# Fitting an antibody to a response regulator

An isoleucine ends the target sequence, closing a short, leucine-rich tail that follows a helix. The target is a response regulator transcription factor from Actinomycetes, possibly a single domain of it, and the binder is an antibody Fv. All structures and effects on binding described here are computed, not measured.

Target sequence: MSSREELTDRELSILRALQGPATQREIGAALFLSINTVKAYNKSLYRKLGVASRHDAVTAARELGLI

Starting antibody: VH: QVQLVQSGAEVKKPGSSVKVSCKASGYGSNRYNINWVRQAPGQGLEWMGWIDPEDGRTYYNPKFKGRVTITADKSTSTAYMELSSLRSEDTAVYYCARQGRNYAMAYWGQGTTVTVSS VL: DIVMTQSPDSLAVSLGERATINCRSSQSLDYGFLPPRLEWYQQKPGQPPKLLIYKASNRFSGVPDRFSGSGSGTDFTLTISSLQAEDVAVYYCFHATRGPRTFGGGTKVEIK

HC and LC mark residues of the antibody's heavy and light chains, and residues with neither label belong to the target. Numbering runs sequentially along each chain and follows no antibody scheme. Each step makes one replacement in the template, meaning the best design so far. The first template is the starting antibody, which the model cannot place on the target with confidence.

## The first loop of each chain

Step 1 puts asparagine in place of LC Gly32, in CDR-L1, and predicted affinity decreases. Neither version settles into a reliable binding position, so there are no contacts to explain the loss. Glycine allows backbone angles that most residues find costly, and the loop may need that freedom. The template keeps its glycine.

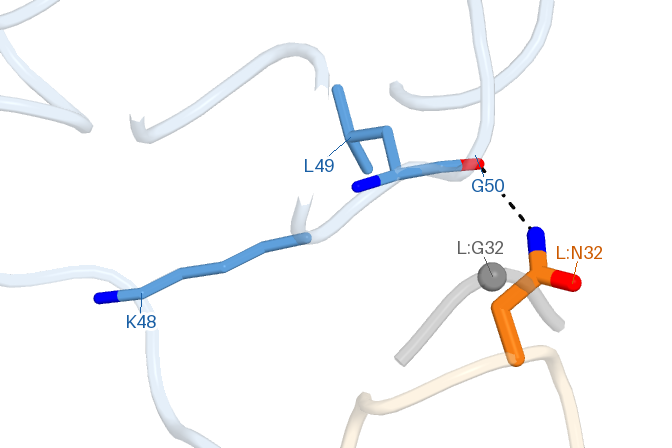
Asparagine in place of LC Gly32, near target Lys48, Leu49 and Gly50, with the old side chain gray, the new one orange and target residues blue. These views use one predicted model apiece and draw its polar contacts as dashes; the discussion ignores those that don't recur across predictions.

With isoleucine in place of HC Asn33, in CDR-H1, step 2 gives a weaker modelled interaction. A small polar side chain has become a branched, hydrophobic one, but the antibody's placement is uncertain both before and after, and the cause cannot be traced. Asparagine stays.

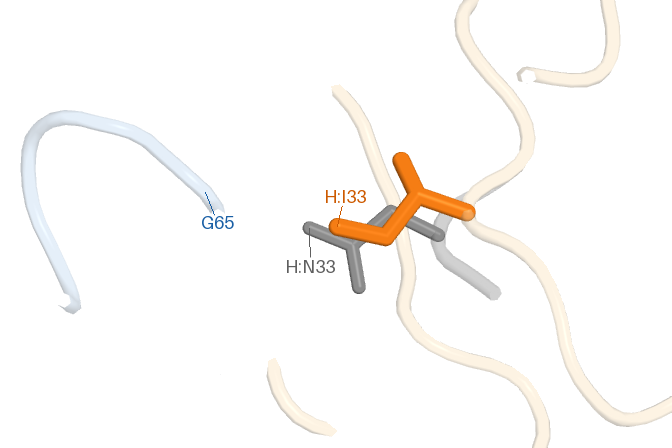
Isoleucine in place of HC Asn33, with target Gly65.

Step 3 tries leucine in place of LC Asp30, in CDR-L1, and predicted affinity increases greatly. The antibody now takes up a well-defined position, with the leucine lying against Arg4 in the target's N-terminal segment.

An aspartate might seem the natural partner for arginine, but arginine also has a hydrocarbon stem on which a nonpolar side chain can rest. Leucine may exploit that surface, or removing the charge may help the whole loop settle. Without a dependable earlier structure, the two explanations cannot be separated. This design becomes the template.

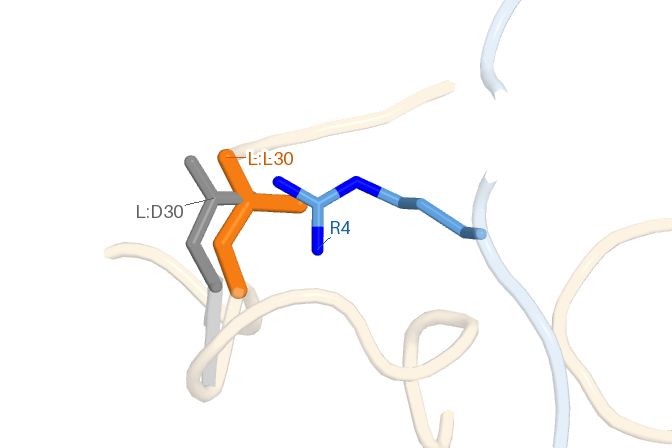
Leucine in place of LC Asp30, with target Arg4.

## Around the target's last helix and tail

In step 4, glutamate in place of HC Asp55 leaves predicted affinity about the same. The aspartate, in CDR-H2, has no consistent contact with the target, and the longer glutamate only grazes Gln19 and Arg62. Elsewhere, HC Gln99 gains a hydrogen bond to the backbone of Gly65, with no net benefit. The position seems too peripheral for extra reach to matter, and the template is unchanged.

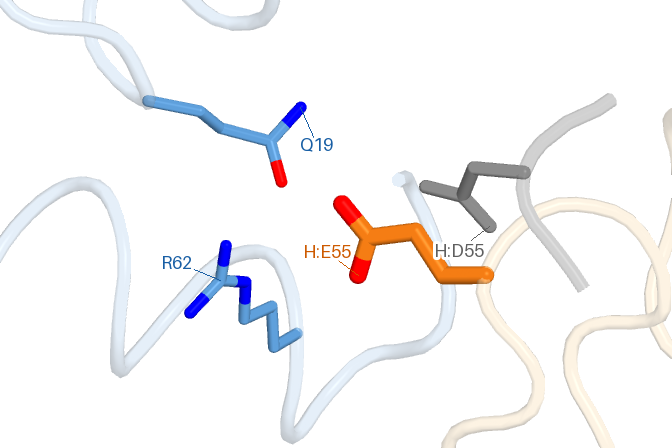
Glutamate in place of HC Asp55, with target Gln19 and Arg62.

Glutamate in place of HC Arg57, also in CDR-H2, is step 5, and the antibody becomes far less likely to bind, by the model. The arginine lies against Arg62, despite their shared positive charge, and hydrogen-bonds to the backbone of Ile67. With glutamate, the complex no longer has a convincing arrangement.

Charge alone would have recommended this replacement. However, arginines can pack together, and glutamate lacks both arginine's length and its hydrogen-bond donors. Those features probably outweigh the repulsion, so the arginine is retained.

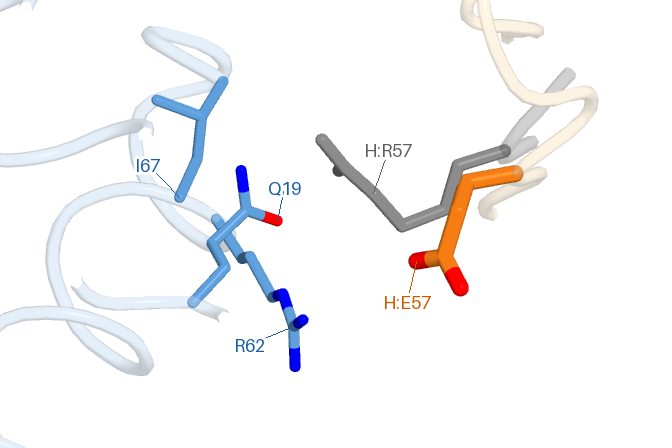
Glutamate in place of HC Arg57, with target Gln19, Arg62 and Ile67.

Step 6 introduces asparagine in place of LC Gly99, in CDR-L3, and the modelled interaction gets stronger. The glycine only brushes Glu63, whereas the asparagine hydrogen-bonds to it through its own backbone. HC Gln99 also gains a bond to the Gly65 backbone and LC Phe33 packs against Gly50, while LC Tyr31 loses its hydrogen bond to Glu63.

Since the new bond at this position comes from the main chain, the side chain may act indirectly, by favoring a suitable loop shape. The asparagine joins the template.

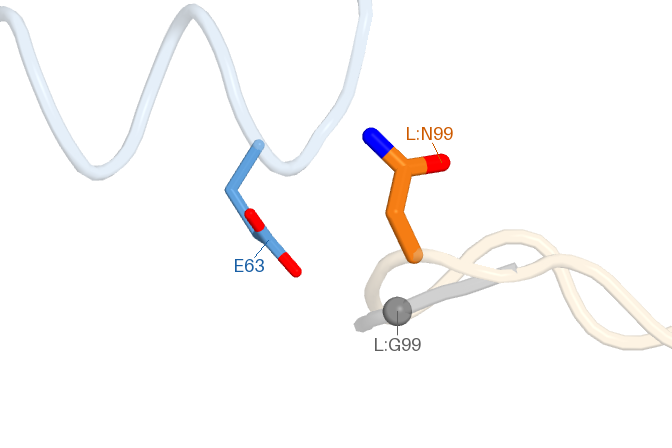
Asparagine in place of LC Gly99, with target Glu63.

Predicted affinity increases in step 7, with isoleucine in place of HC Asp52 in CDR-H2. Both residues make only glancing contact with Ile67, so direct packing does not explain the gain. The visible difference is nearby, where HC Arg57 forms a hydrogen bond to Gln19. Removing a neighboring negative charge may free that arginine to reach the target, and a nonpolar residue may be more comfortable beside the hydrophobic tail. The isoleucine is carried forward.

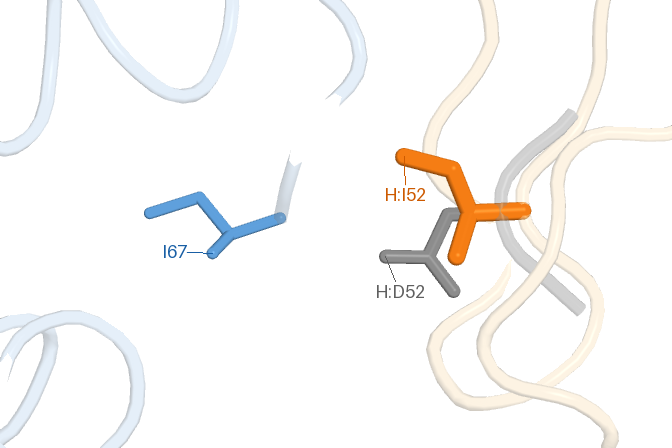
Isoleucine in place of HC Asp52, with target Ile67.

For step 8, histidine in place of LC Arg98 makes no appreciable difference to the modelled interaction. The arginine, in CDR-L3, packs against Glu63, and histidine keeps that packing while adding a hydrogen bond. LC Tyr31 also bonds to Glu63 again, and LC Arg37 gains contact with Leu66. Hydrogen bonds at a protein surface often just replace bonds to water, which may be why these bring no advantage. Arginine remains in the template.

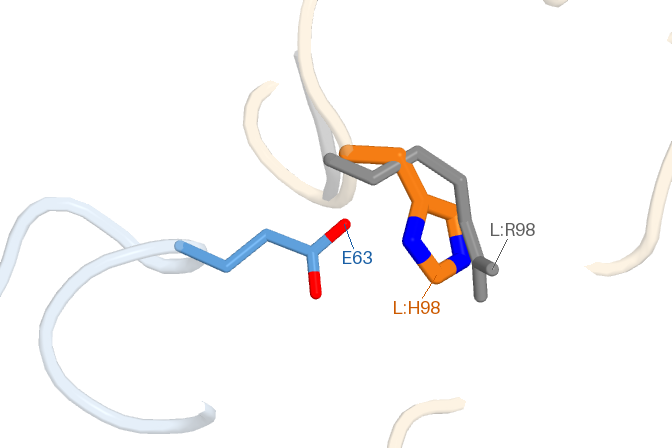
Histidine in place of LC Arg98, with target Glu63.

Phenylalanine in place of LC Tyr31, step 9, leaves the antibody about as likely to bind, by the model. Either ring projects from CDR-L1 onto Ala60 and Leu64, a nonpolar patch on the target's last helix. The ring therefore appears to do the work, and the hydroxyl is dispensable. With nothing gained, the tyrosine is kept.

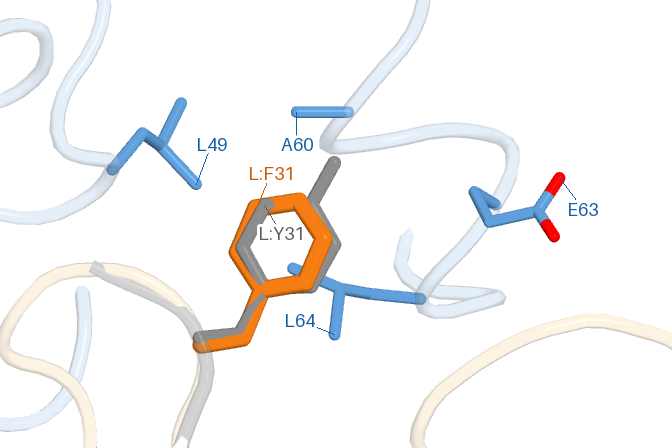
Phenylalanine in place of LC Tyr31, with target Leu49, Ala60, Glu63 and Leu64.

Step 10 places aspartate in place of HC Asn33, and predicted affinity decreases sharply. Both side chains lie at the edge of contact with Gly65, but the surrounding interface shifts. HC Gln99 loses its hydrogen bond to the Gly65 backbone, and HC Tyr103 loses its bond to Arg16. LC Leu34 leaves Glu6 and gains contact with Leu49, while HC Ile52 now packs against Ile67 and HC Tyr103 against Glu6.

Aspartate has nearly the shape of asparagine, so the likely problem is a negative charge near backbone carbonyls, without a compensating partner. Isoleucine also did worse in step 2, although on a template of uncertain placement. Together the results suggest that this position prefers a small, neutral, polar side chain, and asparagine stays.

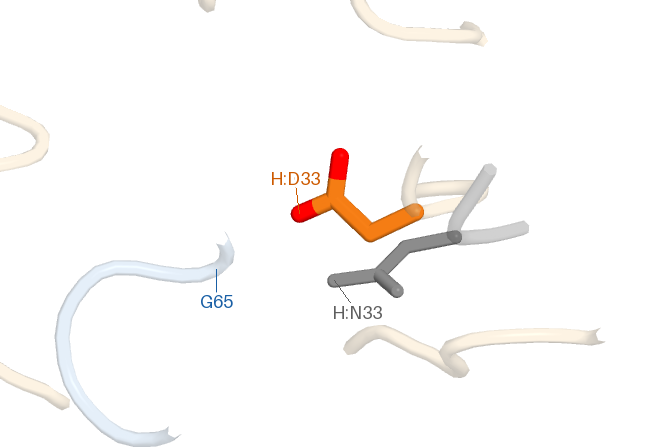
Aspartate in place of HC Asn33, with target Gly65.

## The N-terminal segment and neighboring helices

With alanine in place of LC Pro35, step 11 holds predicted affinity roughly level. The proline, in CDR-L1, rests on Arg4, Glu5 and Glu6. Alanine keeps the Arg4 contact and forms a backbone-to-backbone hydrogen bond with Glu5, plausibly through the amide hydrogen that proline lacks.

The rest of the loop trades contacts. LC Phe33 gains packing on Glu5 and Arg47, and LC Tyr31 bonds to Glu63. Meanwhile Arg4 loses its packing with LC Leu30 and its hydrogen bonds to the backbones of LC Gly32 and LC Leu34. Gains and losses seem to cancel, which suggests that the loop can hold this segment in more than one way. Proline is retained.

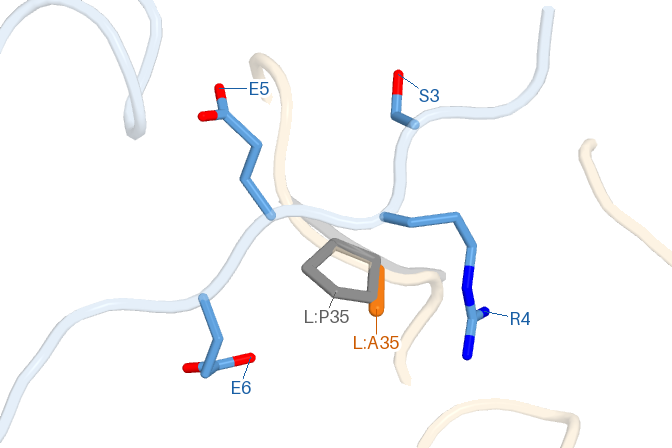
Alanine in place of LC Pro35, with target Ser3, Arg4, Glu5 and Glu6.

Step 12 tests asparagine in place of LC Phe33, and the modelled interaction is essentially unchanged. Both residues pack against Lys48 and form main-chain hydrogen bonds with the backbones of Glu5 and Lys48. Asparagine adds a bond to the Arg47 backbone, and LC Arg37 picks up contact with Leu66. That so different a side chain serves equally well suggests that this CDR-L1 position contributes mainly through its backbone. The template keeps phenylalanine.

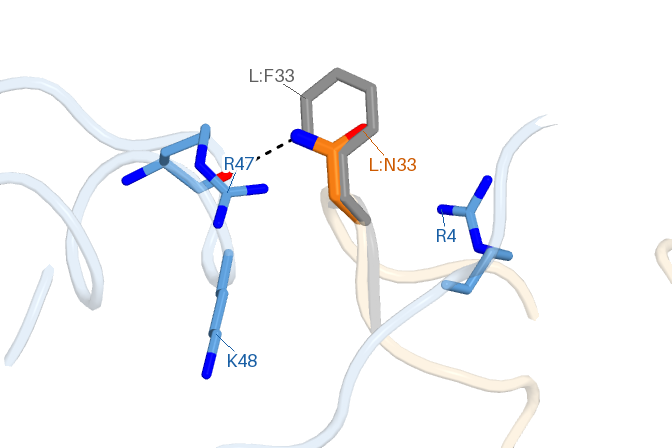
Asparagine in place of LC Phe33, with target Arg4, Arg47 and Lys48.

In step 13, glutamate in place of HC Arg31 makes the antibody less likely to bind, by the model. The arginine, in CDR-H1, packs against Arg16, another close pairing of like charges. Glutamate forms no salt bridge there and makes no lasting contact with the target at all. The hydrogen bond from HC Gln99 to the Gly65 backbone also disappears. As in step 5, the packing of a long side chain seems to be worth more than a nominally complementary charge, and the arginine stays.

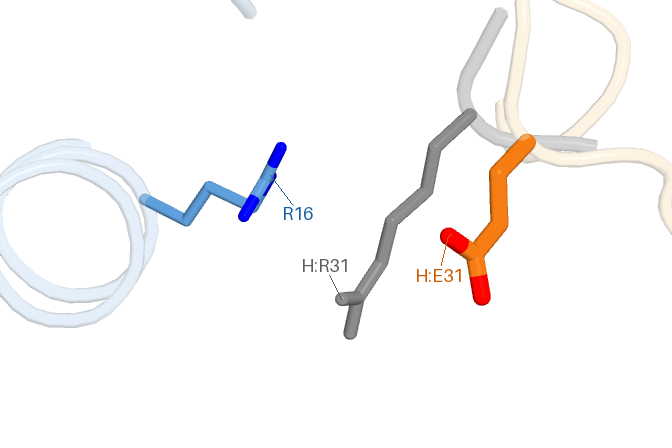
Glutamate in place of HC Arg31, with target Arg16.

Phenylalanine in place of LC Leu34, in step 14, makes the modelled interaction much weaker. The leucine reaches from CDR-L1 in among Glu6, Leu7 and Lys48, while its backbone hydrogen-bonds to Arg4. With phenylalanine, the model can no longer position the antibody confidently. Both residues are hydrophobic, so shape is the probable cause: a larger, rigid ring may not fit the space between the N-terminal segment and the helix bearing Lys48. Leucine is kept.

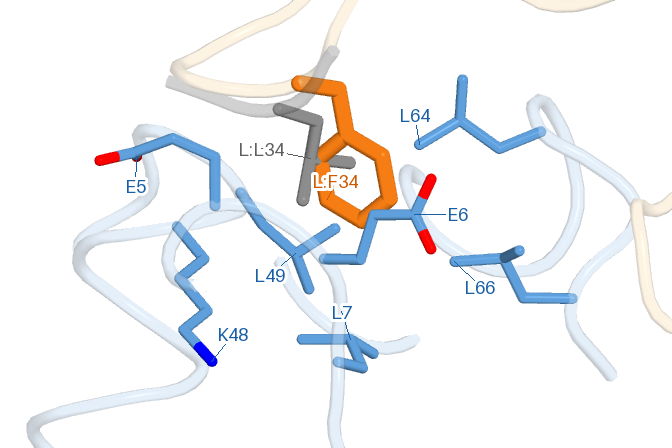
Phenylalanine in place of LC Leu34, with target Glu5, Glu6, Leu7, Lys48, Leu49, Leu64 and Leu66.

Step 15 sets phenylalanine in place of LC Gly32, and predicted affinity decreases. The backbone hydrogen bond to Arg4 survives, and the ring adds packing against Leu49 and Gly50. LC Tyr31 gains contact with Leu49, LC Phe33 with Arg47, and LC Lys55 with Glu6. However, LC Tyr31 leaves Ala60, and the hydrogen bonds from HC Arg57 to Gln19 and from HC Tyr103 to Arg16 are lost.

The added bulk may shift the antibody, buying local contacts at the expense of those made by the heavy chain. Since the smaller asparagine also did worse in step 1, the loop may need glycine's flexibility as well as its size. Glycine remains.

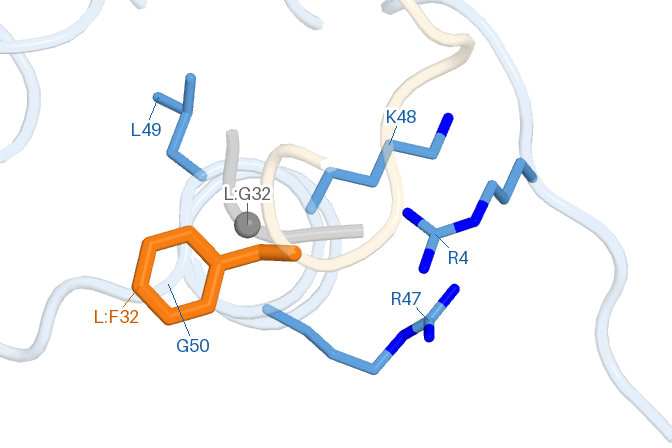
Phenylalanine in place of LC Gly32, with target Arg4, Arg47, Lys48, Leu49 and Gly50.

## The whole interface

The best design is the template from step 7, with leucine in place of LC Asp30, asparagine in place of LC Gly99 and isoleucine in place of HC Asp52. Its predicted affinity is far higher than that of the starting antibody, and its interface is modelled with confidence.

Final antibody: VH: QVQLVQSGAEVKKPGSSVKVSCKASGYGSNRYNINWVRQAPGQGLEWMGWIIPEDGRTYYNPKFKGRVTITADKSTSTAYMELSSLRSEDTAVYYCARQGRNYAMAYWGQGTTVTVSS VL: DIVMTQSPDSLAVSLGERATINCRSSQSLLYGFLPPRLEWYQQKPGQPPKLLIYKASNRFSGVPDRFSGSGSGTDFTLTISSLQAEDVAVYYCFHATRNPRTFGGGTKVEIK

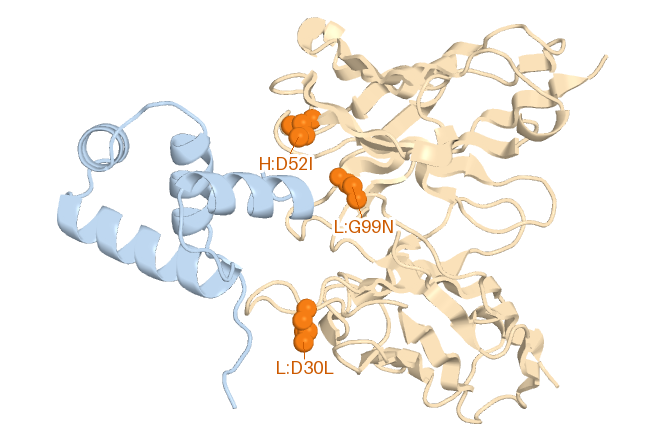
The final complex, with the target pale blue, the antibody pale orange and the side chains that differ from the start shown as orange spheres.

## What the target wants from a binder

The predictions favor a CDR-L1 that fits along the target's N-terminal segment and the helix bearing Lys48. They favor leucine at LC 30 beside Arg4, glycine at LC 32, and leucine at LC 34 among Glu6, Leu7 and Lys48. LC 31 takes either tyrosine or phenylalanine over Ala60 and Leu64, while LC 33, 35 and 98 tolerate the alternatives tried. LC Arg37 and LC Lys55 form salt bridges with Glu6, although neither was varied.

At the target's C-terminal end, the model prefers asparagine to glycine at LC 99, isoleucine to aspartate at HC 52, and neutral asparagine at HC 33. The target's backbone here takes hydrogen bonds from LC Arg101 at Glu63 and Leu64, and from HC Gln99 at Gly65. HC Trp50 covers Gly65, and HC Tyr103 packs on Leu12 and Leu66 while bonding to Arg16. These supporting residues were not varied either. Arginines at HC 31 and HC 57 are favored against Arg16 and Arg62, despite the like charges.

The predictions argue against extra bulk at LC 32 and LC 34, and against acidic residues at LC 30 and HC 31, 33, 52 and 57. A nearby target arginine is not reason enough to add a negative charge, and a new contact is favored only if the rest of the modelled interface does not pay for it.